# Designing a Minibinder for a UPF0102 Protein

A methionine projects from a helix of the target, offering a flexible, oily side chain near a loop rich in arginines. This helix and loop form most of the binding site on UPF0102 protein HMPREF0724_10941, from Mycobacteriales.

Target sequence: MARNLALGAMGEELAASALTAAGMRILDRNWRCRHGELDLIAVDGDTIVFVEVKTRSGLGFGSPAEAVTYAKQRRIRMLAQRWLADSDRHWPHVRFDVVAVLVDRRREPAVTHLPAVF

The binder is a helical protein of 82 residues that meets the site mainly through its first two helices.

Starting binder: SEEERAIAAIAQAIRGLLKRGKPELAADVYIYVLELFGLDFEFKEERKKELKEQFKEAGPDLSAEEIKEELREEIERLRRER

Structure prediction before any mutation:
């Protein structure tokens, strides 16, 4: 339990740092409503970007590029619409990204940004 | 080295959690990393609670460099005591 929360929190911090280094601005983190949670919400120019962070340690099964399932994609889109409805600003472009984070004690954490994956 | 770069990146992540007012989660990450890098060492629950209190008290003032040095020193100590 505590180990899973720690791994996820570390991954989100590393992801946020990588997105910031790439010139994006983090607007929200772990935004929740009664229907679920969005990991990171960022701005890339005039595009609002909803980012799903996937973190693993070691040689675990499941590639970072392995799917956000269709069901999860639908949920993320629904949550994004609710976030946008609460926003008092118009965003002409919307994008959905994945950031995959691999933590391994023998190497620098691998952070892979996969833009516009759905 | 790759390990030193990993420790540096992790220290920045722990610092980020402290800056957002999440000292208990920062301590959980610190403990996780020490257990992983310390060859799967396992802290007793009493020690984990003690570390969490330390992060709540001192954490906001810790720099990423200080966190990195603490991680490096503790990992070396845990490995030596194995």
């Amino acid at each position: 339990m505590a180990r899973n929360l720690a791994l996820g929190a570390m991954g989100e911090e590393l992801a946020a740092s990588a997105l910031t280094a790439a010139g994006m601005r983090i607007l929200d983190r772990n935004w929740r409503c009664r229907h679920g949670e969005l990991d990171l919400i960022a701005v890339d120019g005039d595009t609002i970007v909803f980012v799903e962070v996937k973190t693993r340690s070691g040689l675990g099964f499941g590639s970072p590029a392995e799917a956000v399932t269709y069901a999860k994609q639908r949920r993320i889109r629904m949550l994004a619409q609710r976030w946008l409805a609460d926003s008092d600003r118009h965003w002409p472009h919307v994008r959905f990204d994945v950031v995959a984070v691999l933590v391994d004690r023998r190497r620098e954490p691998a952070v892979t940004h996969l833009p516009a994956v759905f | 080295s790759e390990e030193e770069r990993a420790i540096a990146a992790i220290a920045q992540a722990i610092r980020g959690l402290l800056k957002r007012g999440k000292p208990e989660l920062a301590a959980d990450v610190y403990i996780y990393v020490l257990e992983l890098f310390g060859l799967d060492f396992e802290f007793k629950e009493e020690r984990k609670k003690e570390l969490k209190e330390q992060f709540k008290e001192a954490g906001p003032d810790l720099s990423a460099e200080e966190i990195k040095e603490e991680l490096r020193e503790e990992i070396e100590r845990l490995r030596r005591e194995r």

All structures and outcomes described here are predictions from a model, and none has been checked by experiment. Each variant is made from, and compared with, the best design so far, called the template.

## 1. A13V and L78D

Binder Ala13, in helix 1, rests against target Glu13 and Leu14, while binder Leu78, in helix 4, has no lasting contact. What happens with valine at the first position and aspartate at the second?

Result: Predicted binding is stronger, and this variant becomes the template. Val13 keeps both neighbours and also reaches target Met10; Asp78 stays off the interface. Binder Ala6, Leu25 and Leu36 gain contacts with target Arg107, Leu5 and Arg105, respectively, while binder Glu2 loses its hydrogen bond to target Glu108 and its proximity to that like charge. Valine plausibly fills the hydrophobic patch better, though neither mutation is tested alone.

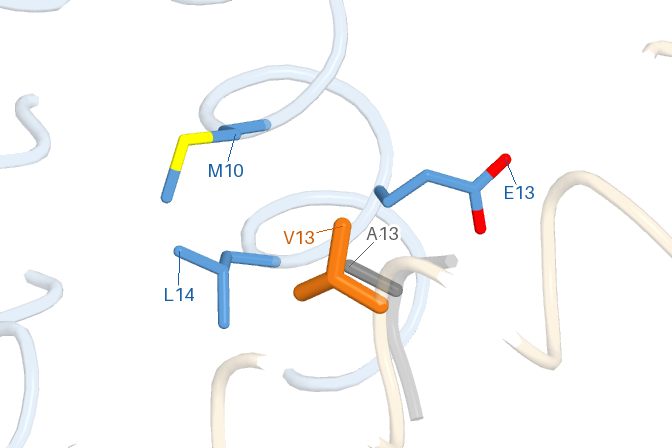
A13V beside target Met10, Glu13 and Leu14, with the old side chain gray, the new one orange and target residues blue. Throughout, dashed lines are the polar contacts of just the one model drawn; the text goes by what most predictions agree on, which may be fewer bonds.

## 2. E3D, V33I and R47V

Binder Glu3 grazes target Arg105 and Arg106, binder Val33 lies against target Met10, and binder Arg47 has no regular partner. How do a shorter acid, an isoleucine and a valine fare in their places?

Result: The variant is far inferior by the score, and the template stays. The model cannot place the binder reliably, so there are no contacts to explain the loss.

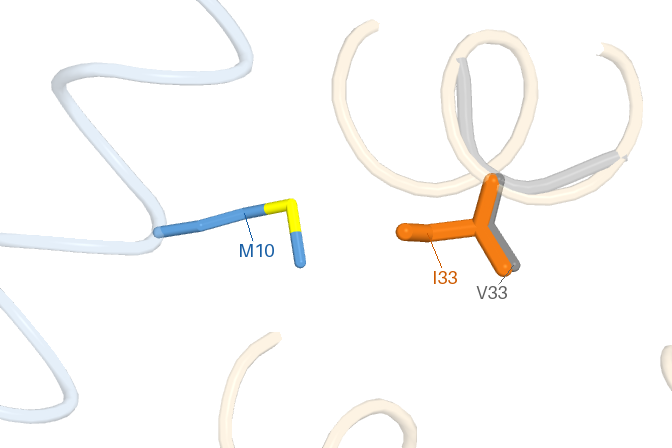
V33I near target Met10, with the variant superimposed on the template's pose.

## 3. L25M

Binder Leu25, in helix 2, touches target Leu5 and Ala9. Does it matter if this branched side chain becomes an unbranched methionine?

Result: This is a predicted gain, and Met25 enters the template. It touches the same two residues, so any advantage may come from a flexible chain settling more comfortably against them.

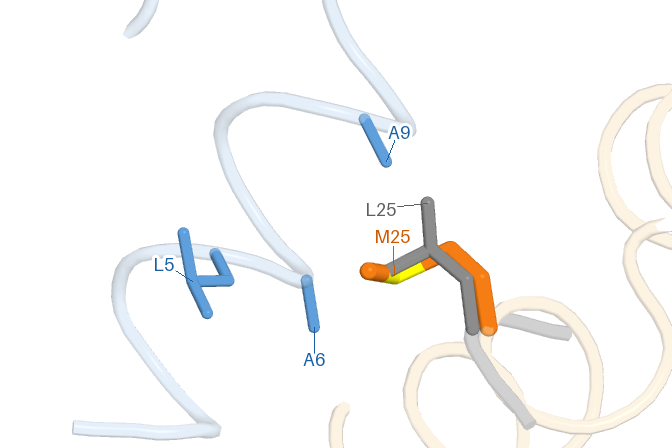
L25M beside target Leu5, Ala6 and Ala9.

## 4. E2Q, A6R and V29I

Binder Glu2 and Ala6 both lean on target Arg107, and binder Val29 covers target Ala6 and Met10. What follows from removing a negative charge, adding a positive one and enlarging the valine?

Result: By the model, this variant is much less likely to bind, and it is dropped. No dependable pose emerges. Repulsion from the target's arginines is one possible cause, and crowding by Ile29 is another.

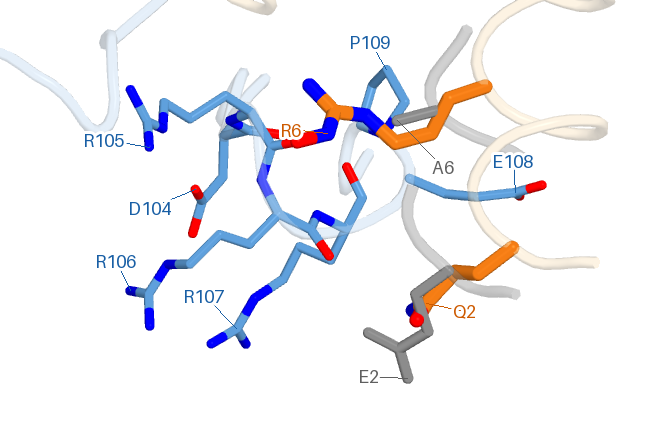
A6R and E2Q along the target loop from Asp104 to Pro109.

## 5. L36D, L39Y and E74F

Binder Leu36 forms a backbone hydrogen bond with target Arg105; binder Leu39 and Glu74 make no consistent contact. What do an acid at position 36 and two new aromatic rings bring?

Result: Predicted binding is much weaker, so the template is unchanged. Asp36 keeps the hydrogen bond and adds packing and a salt bridge with Arg105, but binder Val33 loses target Met10. A new charge pair need not mean a better interface overall.

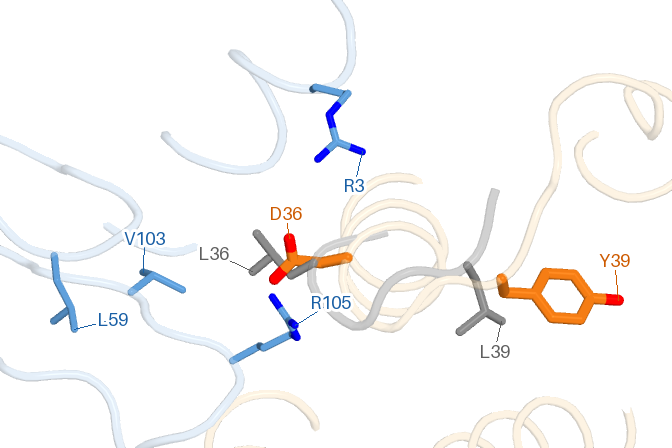
L36D and L39Y with target Arg3, Leu59, Val103 and Arg105.

## 6. E3D, L36D and L39Y

The same mutations at binder Leu36 and Leu39 now accompany a shortening of binder Glu3, which brushes target Arg105 and Arg106. Does different company change the answer?

Result: The predicted loss is again large, and nothing is kept. Asp36 now has no stable target contact, and Asp3 only skims Arg106, although binder Arg5 gains contact with target Glu108. Suspicion falls on the shared L36D and L39Y, without separating them or clearing E3D.

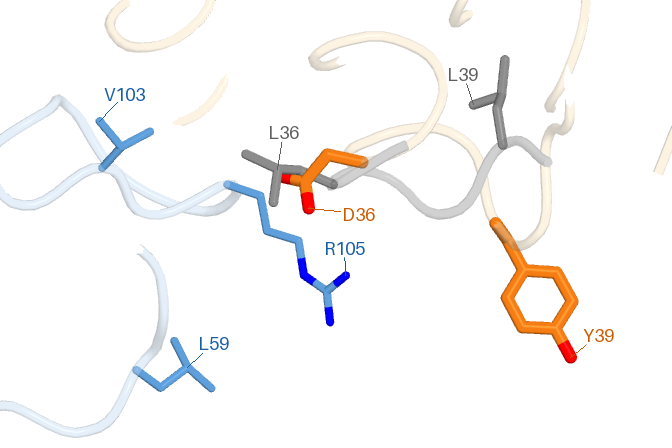
L36D and L39Y with target Leu59, Val103 and Arg105.

## 7. A6Y, M25Y and L36S

Binder Ala6 touches target Arg107, binder Met25 meets target Leu5 and Ala9, and binder Leu36 has its backbone bond to target Arg105. What comes of two tyrosines and a serine?

Result: The variant is superior by the score, and all three mutations pass into the template. Tyr6 spreads across target Val103, Asp104, Arg105 and Pro109, Tyr25 only grazes Leu5, and Ser36 retains the backbone bond. Binder Glu2 and Arg5 regain contacts with target Glu108, while binder Tyr32 and Val33 lose target Leu7 and Met10, respectively. The broad ring on the loop may outweigh those losses, but this variant alone cannot assign credit.

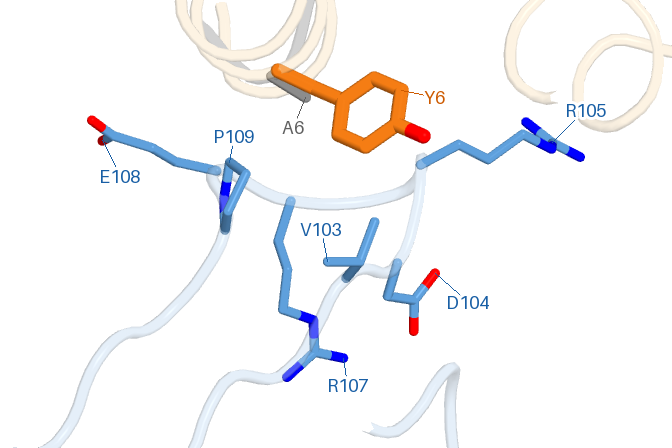
A6Y among target Val103, Asp104, Arg105, Arg107, Glu108 and Pro109.

## 8. Y6A

Binder Tyr6 now lies across the target loop. What if it alone returns to alanine, leaving Tyr25 and Ser36 in place?

Result: Predicted binding is far weaker, and Tyr6 stays. The binder has no convincing pose without the ring, suggesting that it anchors this template. Earlier designs dock with alanine here, so the changes at positions 25 and 36 appear to depend on Tyr6.

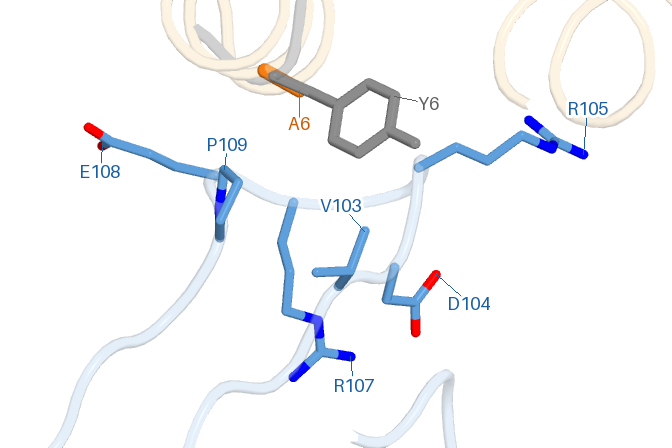
Y6A overlaid on the template's pose, near target Val103, Asp104, Arg105 and Pro109.

## 9. E3D, L39Y and R47V

Binder Glu3 lightly touches target Arg105, whereas binder Leu39 and Arg47 lack steady partners on the target. How do these three mutations behave together in the present template?

Result: The variant is far inferior by the score and is set aside. Asp3 forms a salt bridge with target Arg106, binder Tyr6 trades target Val103 for Arg106 and Arg107, and binder Tyr32 recovers target Leu7. The ring may sit less favorably, but the contacts do not settle the cause.

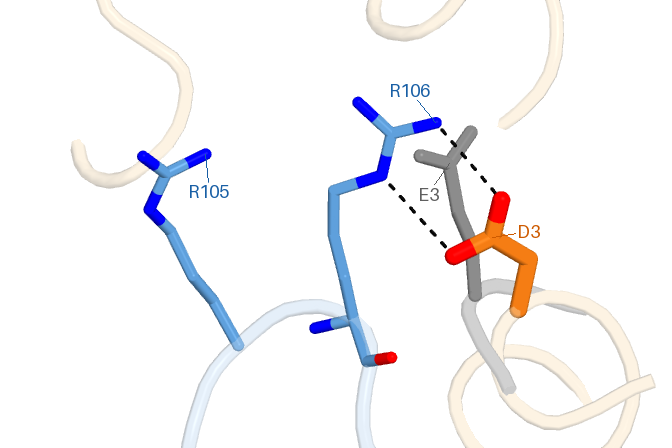
E3D beside target Arg105 and Arg106.

## 10. R5K and L17K

Binder Arg5 forms a salt bridge with target Glu108, and binder Leu17 rests on target Ala9 and Glu13. Both have an acid nearby, so how does lysine do at each?

Result: The model finds binding much less likely and gives no trustworthy pose; the template stands. Lys5 preserves the charge, whereas Lys17 puts a charge where a hydrophobic side chain packs. The latter seems the more disruptive change, though either could contribute.

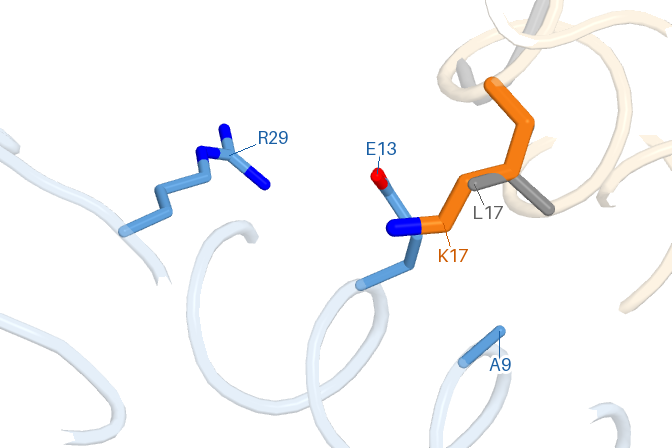
L17K near target Ala9, Glu13 and Arg29, shown in the template's pose.

## 11. A9F, D28V and F37W

Binder Ala9 sits against target Pro109, binder Asp28 skims target Ala6, and binder Phe37 lies along target Arg105. What is the effect of more nonpolar surface at all three?

Result: A large predicted loss leaves the template as it is. The binder's placement becomes uncertain. Aromatic rings often pair well with proline and arginine, but there may be too little room for these.

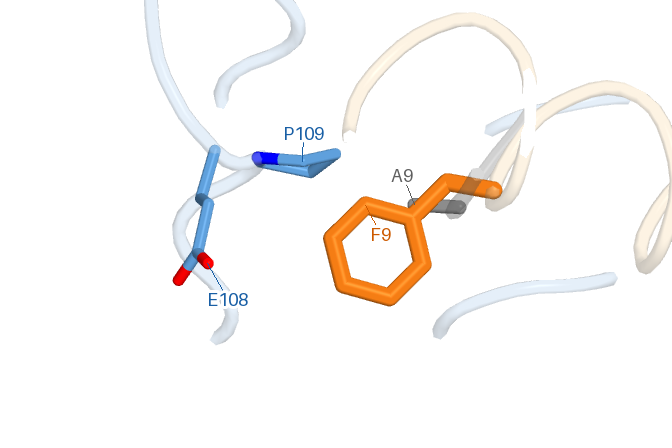
A9F beside target Glu108 and Pro109.

## 12. E74F

Binder Glu74, in helix 4, has no persistent contact with the target. What does phenylalanine do here by itself?

Result: Predicted binding is about the same, and the template keeps Glu74. Phe74 also stays off the target. This suggests that the loss in variant 5 owes more to L36D, L39Y or both.

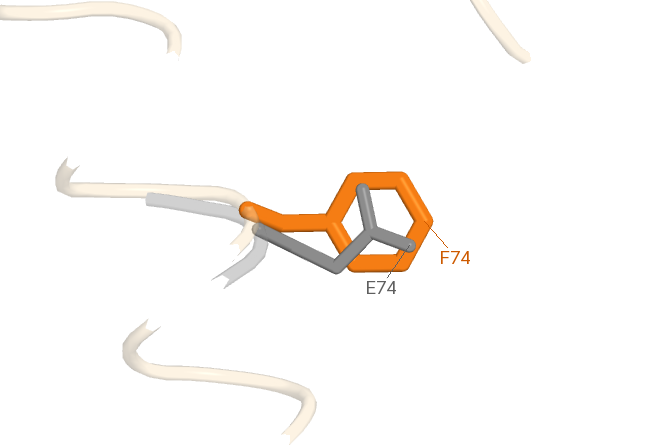
E74F, with no target residue near enough to be drawn.

## 13. E3M

Binder Glu3 makes only glancing contact with target Arg105. How much changes when an uncharged methionine replaces it?

Result: The variant is much less likely to bind, by the model, so Glu3 remains. Met3 makes the same faint contact, which leaves the loss unexplained. Glutamate may attract the arginine loop from a distance or stabilize the start of its own helix. Every E3D variant so far also loses, albeit with other mutations present, so charge may not be the whole story.

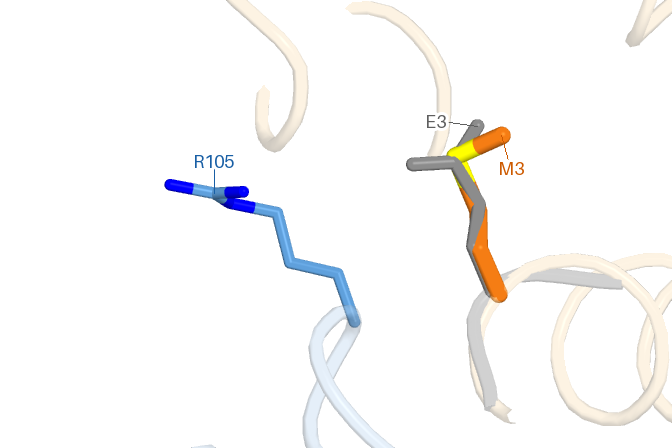
E3M beside target Arg105.

## 14. Y6I, L17Y and Y25F

Binder Tyr6 covers the target loop, binder Leu17 meets target Ala9 and Glu13, and binder Tyr25 brushes target Leu5. What happens when the first gives up a ring, the second acquires one and the third sheds its hydroxyl?

Result: This combination is far inferior by the score and is discarded. It has no reliable pose. Isoleucine probably cannot span the loop as tyrosine does, in keeping with Y6A, though the other mutations may add to the loss.

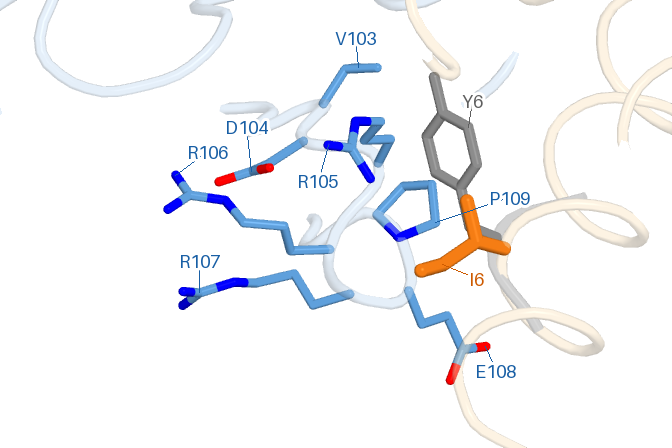
Y6I superimposed on the template's pose, beside target Val103 through Pro109.

## 15. Y6Q, Y25N and Y32F

Besides Tyr6 on the target loop and Tyr25 near target Leu5, the binder has Tyr32 against target Arg3, Ala6 and Met10. How do two amides and a phenylalanine compare with these tyrosines?

Result: Predicted binding is much weaker, and all three tyrosines stay. The model settles on no clear arrangement. Losing the ring at position 6 could be enough, so little can be concluded about the other two positions.

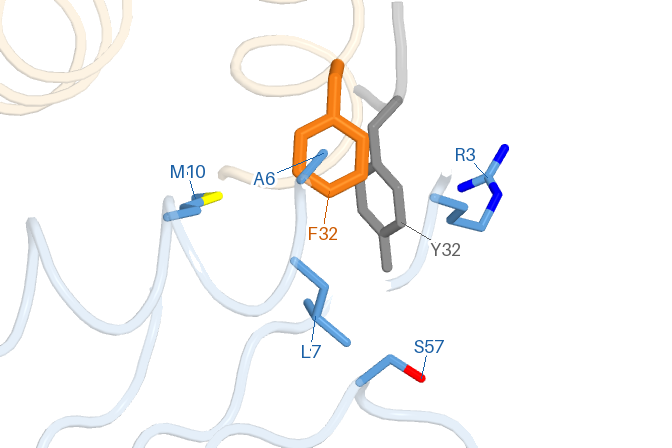
Y32F among target Arg3, Ala6, Leu7, Met10 and Ser57.

## 16. E2R and E3D

Binder Glu2 lies against target Arg107 and hydrogen-bonds to the backbone of target Glu108; binder Glu3 grazes target Arg105. What follows from reversing one charge and shortening the neighbouring acid?

Result: The predicted loss is large, and the template holds. Asp3 gains a salt bridge with Arg105, but Arg2 exchanges its former partners for target Arg106. Binder Arg5 loses its salt bridge to Glu108, and binder Arg79 comes near the like-charged Arg105. The disturbed charge network probably costs more than the new pair returns.

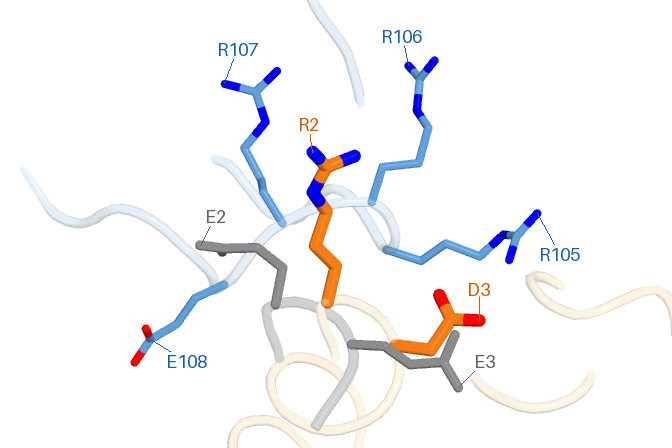
E2R and E3D with target Arg105, Arg106, Arg107 and Glu108.

## 17. Y6K, R20M and E35I

Binder Tyr6 rests on the target loop. Binder Arg20 pairs with target Glu13 while lying against the like-charged target Arg29, and binder Glu35 pairs with target Arg3. What if the ring becomes a lysine and both charged residues turn nonpolar?

Result: By the model, binding is far less likely, and none of the mutations is adopted. No pose is secure. Plausibly, lysine is unwelcome among the loop's arginines, and neither nonpolar replacement can supply the former salt bridges.

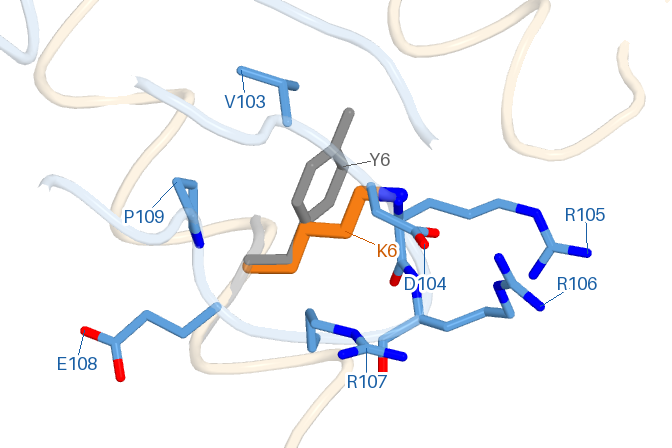
Y6K placed in the template's pose, beside target Val103 through Pro109.

## 18. E2L, R20Y and S36E

Binder Glu2 engages target Arg107 and Glu108, binder Arg20 meets target Glu13 and Arg29, and binder Ser36 has a backbone bond to target Arg105. How do leucine, tyrosine and glutamate serve in these roles?

Result: The variant is far inferior by the score and is not retained. Leu2 merely brushes target Arg106, and Tyr20 keeps Arg29 but lacks the bridge to Glu13. Glu36 preserves the backbone bond and gains a salt bridge with target Arg3. The lost polar contacts may be responsible, as may the acid at position 36, a feature shared with variants 5 and 6.

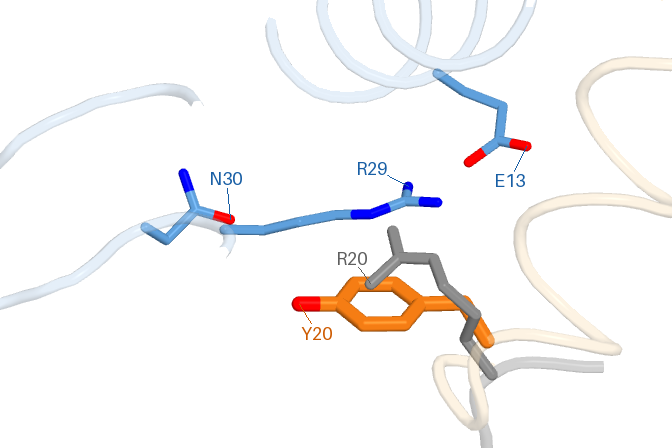
R20Y beside target Glu13, Arg29 and Asn30.

## 19. Y6A and P60E

Binder Tyr6 contacts target Val103, Asp104, Arg105 and Pro109, while binder Pro60, in helix 3, has no regular target contact. How does alanine at position 6 fare when that proline becomes glutamate?

Result: Predicted binding is far weaker, and the template is retained. As with Y6A alone, the binder cannot be placed with confidence, so P60E evidently does not compensate.

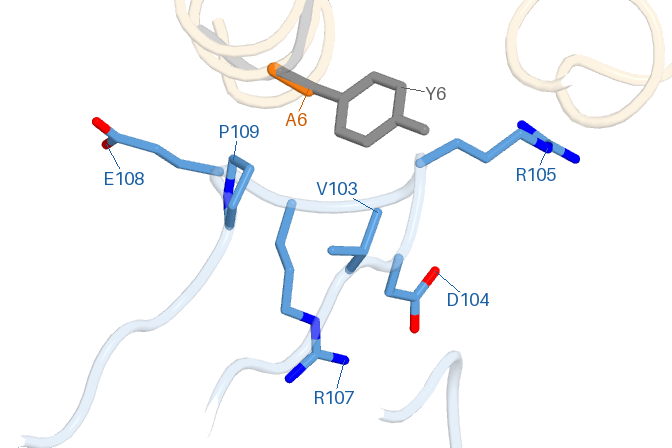
Y6A overlaid on the template's pose, with target Val103, Asp104, Arg105 and Pro109.

## The best design and what the target favors

Variant 7 is the best design, far superior to the start by the score and with a confidently predicted interface. Relative to the start, it carries A6Y, A13V, L25Y, L36S and L78D.

Final binder: SEEERYIAAIAQVIRGLLKRGKPEYAADVYIYVLESFGLDFEFKEERKKELKEQFKEAGPDLSAEEIKEELREEIERDRRER

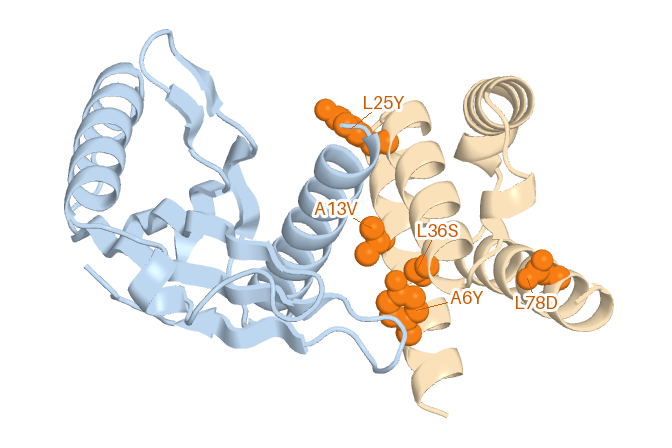
The final complex, with the target pale blue, the binder pale orange and side chains that differ from the start as orange spheres.

The predictions favor a binder that holds the target's loop and helix together. On the loop, the clearest preference is for tyrosine at binder position 6, supported by a small Ala9 against target Pro109 and by Phe37 and a backbone hydrogen bond from position 36 at target Arg105. On the helix, binder Val13, Val29 and Tyr32 surround target Met10 with nonpolar surface, and binder Leu17 extends that cover.

Around this core, the favored design pairs binder Arg5 with target Glu108, binder Arg20 with target Glu13, and binder Glu35 with target Arg3. It also keeps glutamates at binder positions 2 and 3, beside the arginine loop. Among these charged residues, only Glu3 is tested alone, and it matters more than its faint contact suggests.

The predictions argue most directly against removing the binder's Tyr6 or Glu3. From combined mutations, they also caution against positive charge at positions 2, 6 and 17, a bulky ring at position 9, and an acid at position 36. Above all, they favor preserving the existing packing and charge pairs over adding a salt bridge at their expense.